# An antibody Fv against a HicB family antitoxin

The surface covered by this antibody Fv combined a short strand, neighboring loops and one face of a helix, with nonpolar patches bordered by acidic side chains. It belonged to a type II toxin-antitoxin system HicB family antitoxin from Bacillota, of which this sequence may be a single domain.

Target: MKTLNDYMKMAYRMEIVEDKEEGGYVVSYPDLPGCITCGETIEAAVANAVDAKKAWIEAALEEEIEIHEPDNLEEDSGPFKLRIPRSLHR

Starting design: VH: EVKLVESGGGLVQPGGSLKLSCATSGFTFSDFPMYWVRQNSEKRLEWVAFIYHNGNITFYADIVKGRFTISRDNAKNTLYLQMSRLKSEDTAMYYCTRDGETKNKEHISRQRLEDWGQGTLVTVSA VL: DIQMTQTTSSLSASLGDRVTISCRASQDIYKYLNWYQQKPDGTVKLLIFYASRLQSGVPSRFSGSGSGTDYSLTISNLEQEDIATYFCQQGYQDELTFGGGTKLEIL

Folding the sequences together gives this model.
């Protein structure tokens, strides 16, 4: 029903964490389980994250797995848990 | 036929170190994210660590962070877990596990444990 | 972390029975729920992924269901080889967590 382009337009949250031990940044999407990437700069990590989101959604569509749409785009959603990605290793 | 064979377990004193290995065969090792999972004496399963297919991203359970290091050698088809500053609560059977297969191999994890080794026992006792 | 609860730690059934094992998550996990079988010799294998998808090579008498926070594994027509402990696991967060396990004994 929804296409890759439809999902790419949706506002999936990114979580960005600096890896102080190895340098660089890890980016994950809390609502796309297992969609994680990294980069030496924030700009590179975010660009890589956009590519990872596309790859994740393409794989889910091929496997016919239901794609969770972003949680909580409403102003007053109540409490939520902030997730901080684990550190990056190279 | 996927095979995962753990080794390196043994008896160690608190504060000691061990390095576990997992020899793999029957699949293209460099395509798959890998995990370590442990089972304690109460039979509870605990995820320990995760490493991406090319080794550039790792995650650790909070209780092992800073003490354990997951690594891989894709040329040797081998996964490792370096354990340091071991505690009695680290006593467990340690399993090497392979992530789920995906048709798109770009940097995604299925976050499921499709294949498991037989485990290697680590005992931390004074 | 997402806590996974299997309130039944053990159950007994007869050959040929149908049993259902329950698993509850502390928050919505959007069907990212997997089931594992651990035989008495320690061997572990994946049975069900994404709440209801049967892993290749697993007999069709195993099935999974559920959504939100509540999930279940159903084993129909129990066989002797089904003596095992069954664990659920959430794959919604990168911090994977497991239920405490349900040991199945066949009378």
């Amino acid at each position: 029903m929804k296409t890759l382009n439809d999902y790419m337009k949706m506002a999936y949250r990114m979580e960005i964490v600096e890896d102080k031990e190895e340098g660089g940044y890890v980016v994950s999407y809390p609502d796309l389980p297992g969609c994680i990437t990294c980069g030496e700069t924030i700009e590179a990590a975010v660009a890589n994250a956009v590519d990872a989101k596309k790859a994740w959604i393409e794989a889910a569509l091929e496997e016919e797995i239901e794609i969770h749409e972003p949680d909580n785009l409403e102003e007053d959603s109540g409490p939520f848990k902030l997730r901080i990605p684990r550190s990056l290793h190279r | 036929e996927v095979k995962l064979v753990e080794s390196g377990g043994g008896l160690v004193q608190p504060g000691g170190s061990l390095k576990l290995s997992c020899a793999t065969s029957g699949f293209t090792f460099s395509d798959f994210p890998m995990y370590w999972v442990r089972q304690n004496s109460e039979k509870r399963l605990e995820w320990v660590a995760f490493i991406y297919h090319n080794g550039n991203i790792t995650f650790y359970a909070d209780i092992v962070k800073g003490r354990f290091t997951i690594s891989r050698d894709n040329a040797k088809n081998t996964l490792y877990l370096q354990m340091s500053r071991l505690k009695s609560e680290d006593t467990a059977m340690y399993y090497c596990t392979r992530d789920g297969e995906t048709k798109n191999k770009e940097h995604i994890s299925r976050q499921r444990l499709e294949d498991w080794g037989q485990g290697t026992l680590v005992t931390v006792s004074a | 972390d997402i806590q996974m609860t299997q309130t039944t730690s053990s159950l007994s059934a007869s050959l040929g029975d149908r049993v259902t094992i329950s698993c509850r998550a502390s928050q919505d996990i959007y069907k990212y729920l997997n089931w594992y079988q651990q035989k008495p010799d320690g061997t572990v294998k994946l049975l069900i992924f994404y709440a209801s998808r049967l892993q290749s090579g697993v007999p069709s008498r195993f099935s999974g269901s559920g959504s939100g926070t509540d999930y279940s594994l159903t084993i129909s027509n129990l066989e002797q080889e089904d003596i095992a402990t069954y664990f659920c696991q959430q794959g919604y967060q990168d911090e994977l967590t497991f239920g405490g396990g349900t040991k199945l004994e066949i009378l």

All structures were computed, and every gain, loss or tie was an estimate from calculation, never a measurement. Each step changed the parent, meaning the best design up to that point. Binder residues carry the label VH or VL, numbered sequentially along each chain; unlabeled residues belong to the target.

## The light chain and the acidic loop

Step 1 changed VL Tyr30 to Asn and VL Tyr50 to Arg, giving a far poorer predicted binder. In the parent, VL Tyr30 rested against His68, while VL Tyr50 lay over Ile65 and Glu66 and hydrogen-bonded to the Glu66 backbone. The variant could not be placed reliably on the target. Arginine might seem suited to an acidic loop, but losing both aromatic rings may have outweighed any attraction.

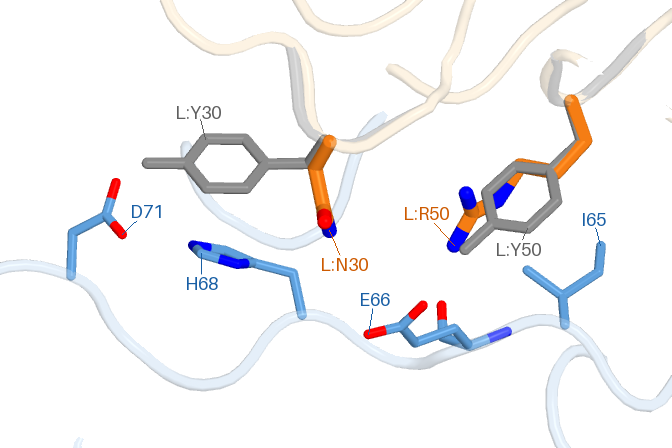
VL Tyr30 to Asn and VL Tyr50 to Arg, overlaid on the parent's pose near Ile65, Glu66 and His68, with old side chains gray, new ones orange and target residues blue. Only one of the repeated predictions is pictured each time, with dashes for its possible hydrogen bonds; the discussion ignores those that don't recur across predictions.

Step 2 combined VH Glu106 to Met, VL Tyr50 to Trp and VL Arg53 to His, and predicted affinity was lower. VH Glu106 had no consistent partner, but VL Arg53 had hydrogen-bonded to the backbone of Glu63 and Glu64. Again the binding position was uncertain. Histidine lacks arginine's reach and tryptophan lacks tyrosine's hydroxyl, so either could have loosened the hold on this loop.

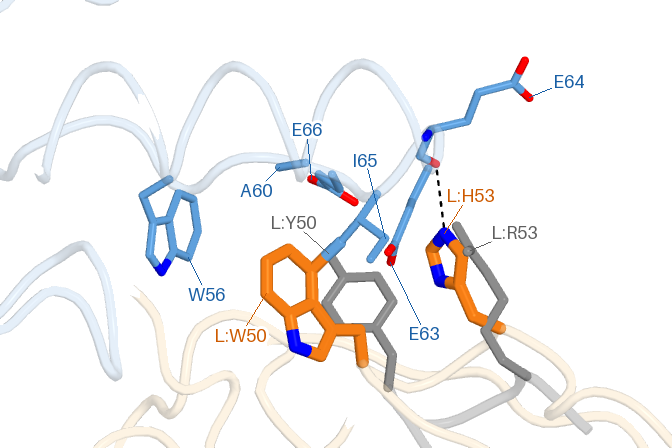
VL Tyr50 to Trp and VL Arg53 to His beside Glu63, Glu64, Ile65 and Glu66.

## CDR-H3 along the helix and the Gly34 loop

In step 3, VH Lys103 to Ser left predicted affinity about level. The lysine had only grazed Glu62, and serine found no lasting partner. Elsewhere, VH His107 gained a hydrogen bond to Thr37 and VH Asn104 left Ala55. The lysine apparently contributed little in this parent, which was retained.

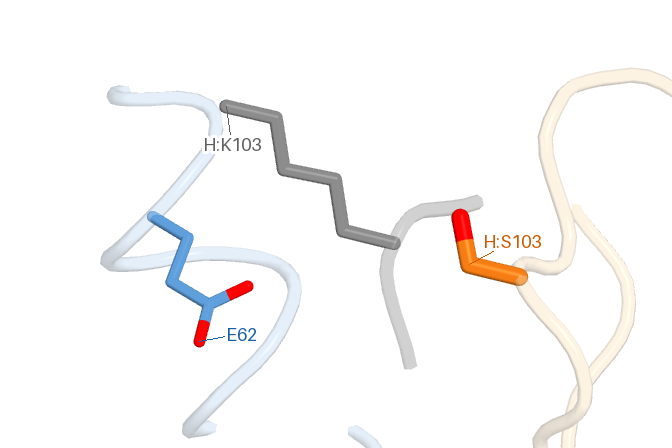
VH Lys103 to Ser near Glu62.

Step 4 paired VH Ser109 to Tyr with VL Gln93 to His, for no clear predicted gain or loss. The backbone hydrogen bond between VH Ser109 and Gly34 gave way to a glancing contact of tyrosine with Pro33 and Gly34, so that bond seemed dispensable here. Neither residue at VL 93 engaged the target steadily. The starting design remained the parent.

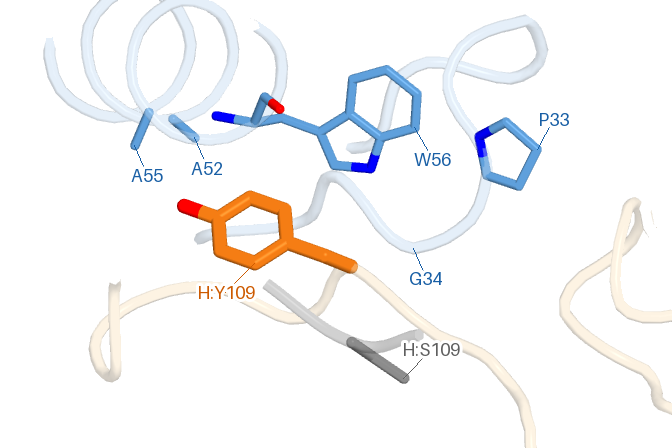
VH Ser109 to Tyr near Pro33, Gly34 and Trp56.

## The strand around Cys38

With VH Asn56 to Arg and VH Gln111 to Asn in step 5, the modelled interaction got stronger. Arginine kept asparagine's contact with Cys38 and reached further, forming a hydrogen bond to the Gly23 backbone and a salt bridge with Glu40. The shorter VH Asn111 merely brushed Pro33 and Gly34, where glutamine had sat against Gly34. VH Tyr52 and VH Ile57 added contacts with Ile36 and Val26, respectively, while VL Tyr50 lost its packing with Glu66. The arginine was a plausible contributor, though untested alone, and both changes were carried forward.

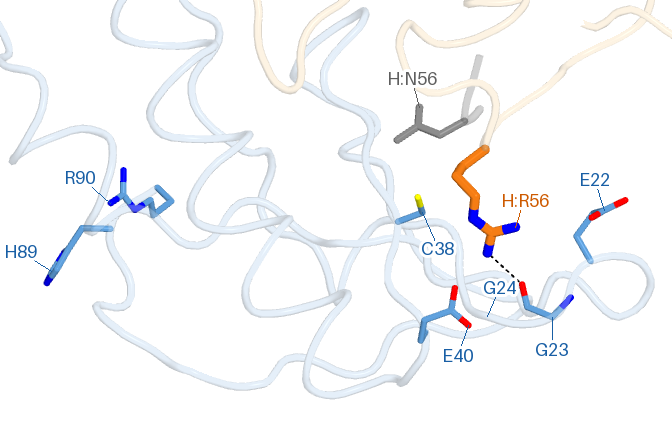
VH Asn56 to Arg among Gly23, Cys38 and Glu40.

Step 6, VH Arg56 to Lys with VH His107 to Phe, produced a comparable predicted binder and was not kept. Lysine lost the links to Gly23 and Glu40 and scarcely reached Cys38. Phenylalanine preserved histidine's packing against Asp51 and Ala52, exchanging a hydrogen bond to Thr37 for a backbone one with Ile36. Either the changes offset each other or the arginine's polar contacts mattered little.

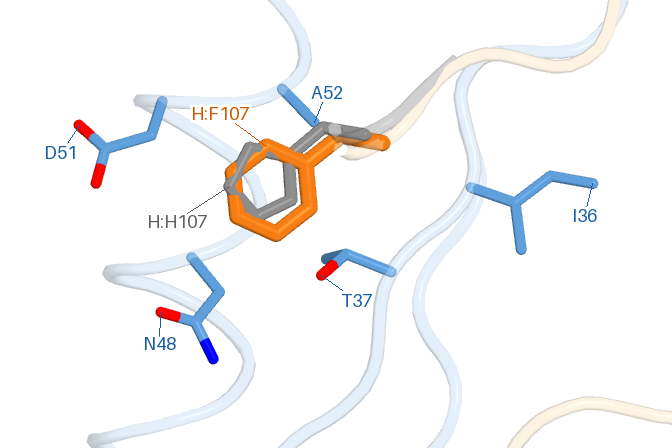
VH His107 to Phe near Ile36, Thr37, Asp51 and Ala52.

## The patch around Pro33

Step 7 changed only VL Tyr92 to Trp and brought a predicted gain. Tyrosine had lain against Pro33, whereas tryptophan spanned Asp31, Pro33 and His68. Proline and histidine rings make good partners for a broad aromatic face, and the wider coverage probably explained the gain, even though VH Tyr52 lost its packing with Ile36. This variant became the parent.

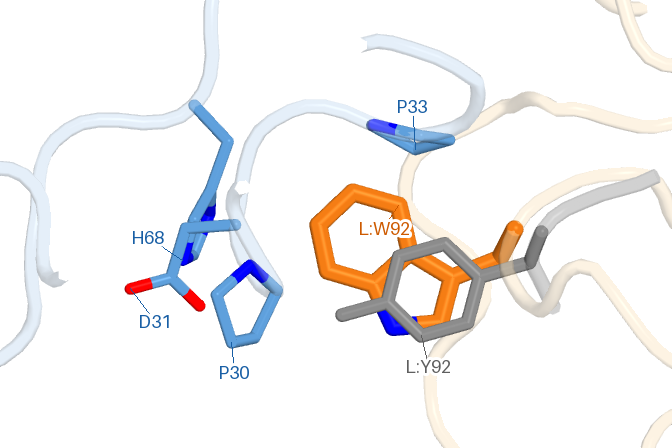
VL Tyr92 to Trp beside Asp31, Pro33 and His68.

## CDR-H2 and its neighbors

After VH Arg56 to Lys and VH Arg112 to Gly in step 8, predicted affinity was essentially unchanged, and the parent stayed. Lysine met Cys38 as arginine did, and neither residue at VH 112 held the target. The Fv shifted, however. VH Ser109 left Gly34 and VH Arg110 lost its salt bridge with Glu63, while VH Ile108 and VH His107 gained hydrogen bonds to the backbone of Gly34 and Ala52, respectively. These exchanges may have balanced out.

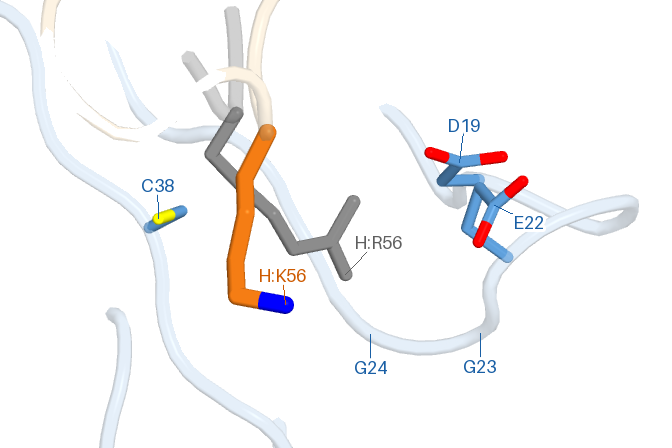
VH Arg56 to Lys near Glu22, Gly23 and Cys38.

Step 9 introduced VH Tyr52 to Ser, VH Arg56 to Asn and VH Asn104 to Leu, and the predicted loss was large. The original residues had, in that order, hydrogen-bonded to the Ile36 backbone, contacted Cys38 and contacted Ala55. No dependable model of the new complex emerged. The starting design had accommodated VH Asn56, so suspicion fell on the other changes, especially a serine probably too short to reach Ile36.

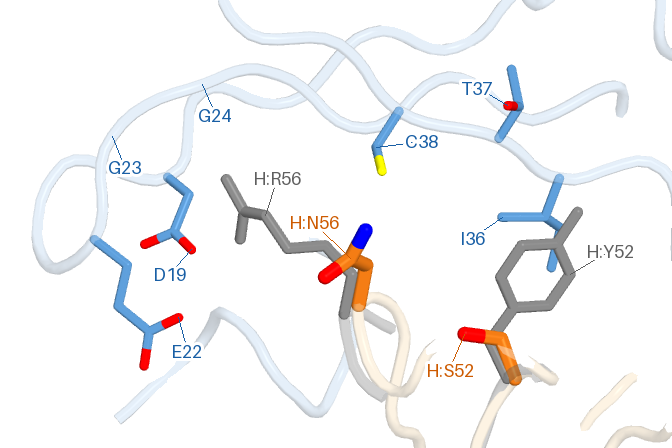
VH Tyr52 to Ser and VH Arg56 to Asn, overlaid on the parent's pose near Ile36, Thr37 and Cys38.

Step 10 made VH Thr58 to Lys and VL Gln93 to Arg, yielding a better predicted binder. A backbone hydrogen bond from VH Thr58 to Ser87 was replaced by a lysine salt bridge with Glu22. VL Arg93 hydrogen-bonded to the Pro30 backbone, where glutamine had been unengaged, although VL Glu95 lost a salt bridge with Arg86. Long, positive side chains plausibly suited these acidic margins. Both entered the parent, with their separate shares unknown.

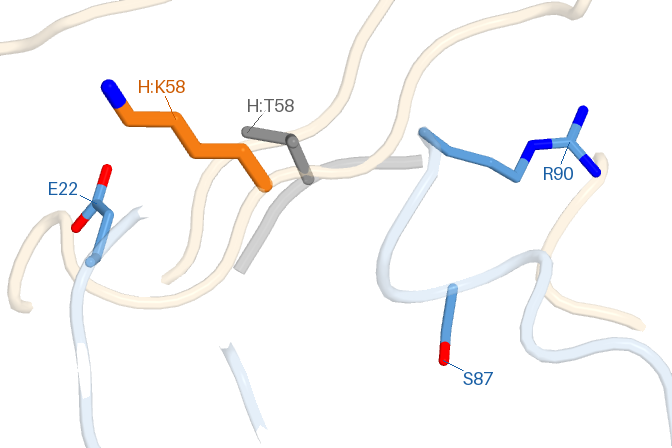
VH Thr58 to Lys near Glu22 and Ser87.

## The CDR-H3 and CDR-L3 contacts

In step 11, VH Ile108 to Phe and VL Arg93 to Pro made the modelled interaction weaker. Phenylalanine met Ala55 and Trp56 just as isoleucine had. Proline, which cannot donate a hydrogen bond, lost the link to Pro30 and only skimmed Arg83. That was the more visible cost, although poor fit of the phenylalanine could not be excluded.

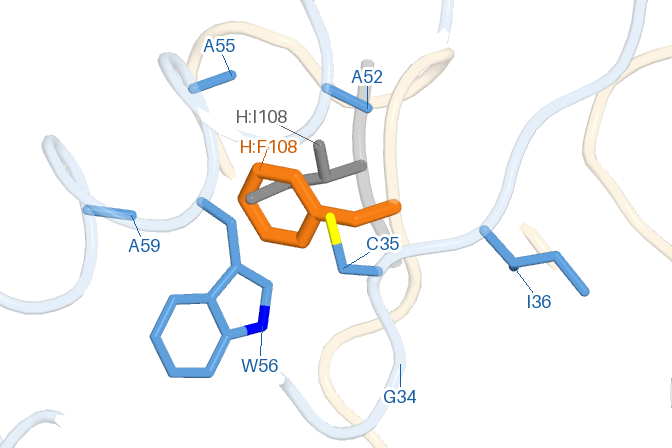
VH Ile108 to Phe beside Ala55 and Trp56.

Step 12 changed VH Glu106 to Leu, VH Asn111 to Thr and VL Asp94 to Leu, with a neutral predicted effect. VH Leu106 gained contact with Ala55, but VH Thr111 and VL Leu94 stayed at the fringe of the Gly34 loop, like their predecessors. The extra nonpolar surface seemed to add little, and none of these changes was kept.

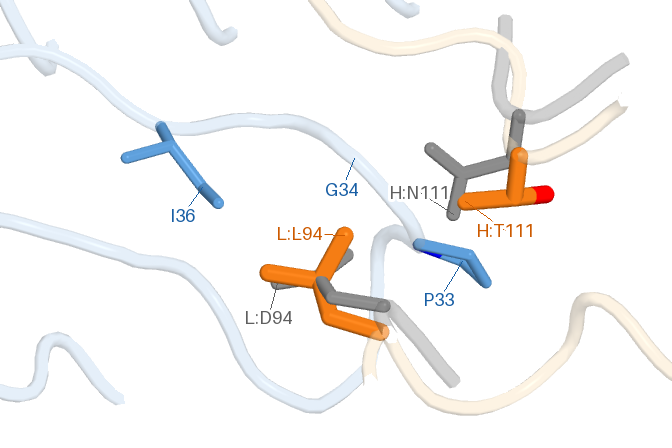
VH Asn111 to Thr and VL Asp94 to Leu near Pro33, Gly34 and Ile36.

Step 13, VH Thr102 to Tyr with VL Trp92 to Tyr, gave a design expected to be a weaker binder. VH 102 gave up a faint contact with Ala59. The smaller ring at VL 92 kept Pro33 but lost Asp31 and His68, and neighboring VL Arg93 released Pro30. This mirrored step 7 and pointed to the tryptophan's removal as the likely cause.

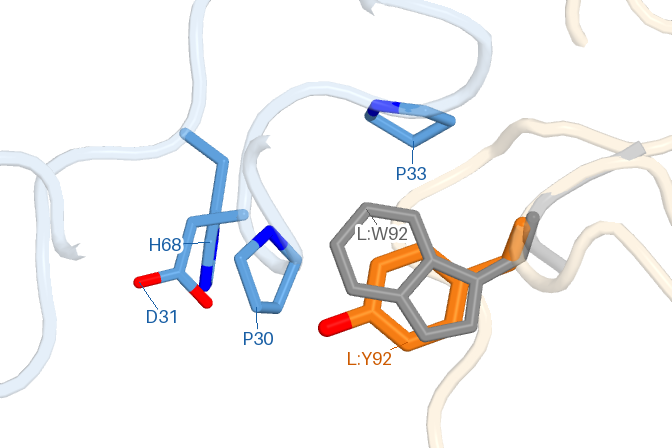
VL Trp92 to Tyr near Pro30, Asp31, Pro33 and His68.

Step 14 combined VH Lys103 to Asp, VL Tyr50 to Ile and VL Trp92 to His, and predicted affinity was much lower. Where lysine had lain against Glu62, aspartate put negative charge near Glu62 and Glu63. Isoleucine retained Ile65 but lost Glu66, including the backbone hydrogen bond. Histidine hardly reached Pro33 and abandoned Asp31 and His68. Repulsion and reduced aromatic coverage could each have contributed, and the parent was retained.

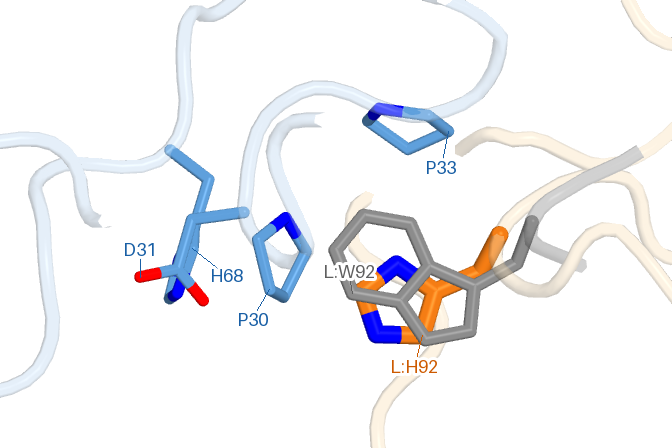
VL Trp92 to His near Asp31, Pro33 and His68.

## The backbone at Gly34 and Ile36

With VH Tyr52 to Arg, VH Arg56 to Asn and VH Ser109 to Thr, step 15 delivered a predicted gain. Arginine kept the hydrogen bond to the Ile36 backbone but gave up tyrosine's packing there. Asparagine still met Cys38, and threonine preserved serine's backbone bond and packing with Gly34. VH His107 gained contacts with Asp51 and Ala55. These small differences did not clearly explain the gain, but they showed that VH 56 did not require arginine. All three changes were kept.

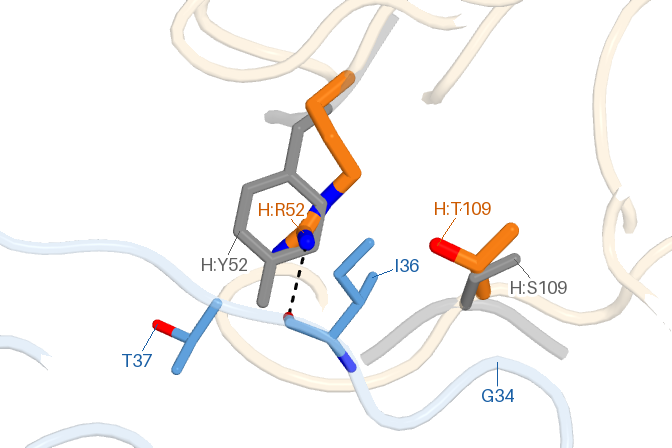
VH Tyr52 to Arg and VH Ser109 to Thr beside Gly34, Ile36 and Thr37.

## The whole interface

Step 15 gave the best design overall, a far better predicted binder than the start, with a confidently modelled interface. It carried VH Arg52, Lys58, Thr109 and Asn111, together with VL Trp92 and Arg93.

Final design: VH: EVKLVESGGGLVQPGGSLKLSCATSGFTFSDFPMYWVRQNSEKRLEWVAFIRHNGNIKFYADIVKGRFTISRDNAKNTLYLQMSRLKSEDTAMYYCTRDGETKNKEHITRNRLEDWGQGTLVTVSA VL: DIQMTQTTSSLSASLGDRVTISCRASQDIYKYLNWYQQKPDGTVKLLIFYASRLQSGVPSRFSGSGSGTDYSLTISNLEQEDIATYFCQQGWRDELTFGGGTKLEIL

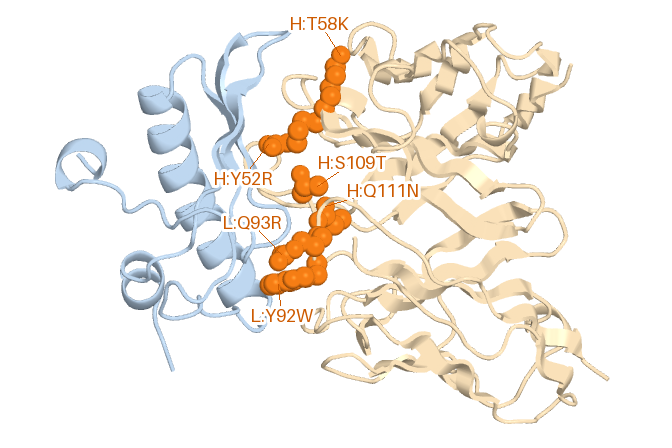
The final complex, with the target pale blue, the binder pale orange and side chains that differ from the start as orange spheres.

The predictions favored a broad aromatic at VL 92, where tryptophan covered Asp31, Pro33 and His68; this was the only gain isolated to one change. They also favored keeping VL Tyr30 against His68, VL Tyr50 on Ile65 and Glu66, and VL Arg53 at the backbone of Glu63 and Glu64, although these were only replaced in combinations.

Along the strand, the favored arrangement placed a long hydrogen-bond donor at VH 52, with nonpolar VH Ile57 and Phe59 against Ile36. On the helix, VH His107 covered Asp51, Ala52 and Ala55, and VH Ile108 met Trp56. Positive side chains lined the margins: VH Lys58 at Glu22, VH Lys103 at Glu62, VH Arg110 at Glu63 and VL Arg93 at the Pro30 backbone. VH 56, 109 and 111 tolerated several side chains. The predictions counseled against smaller rings at VL 92 and, less conclusively, against serine at VH 52, proline at VL 93, replacing VL Tyr50, or placing negative charge beside Glu62 and Glu63.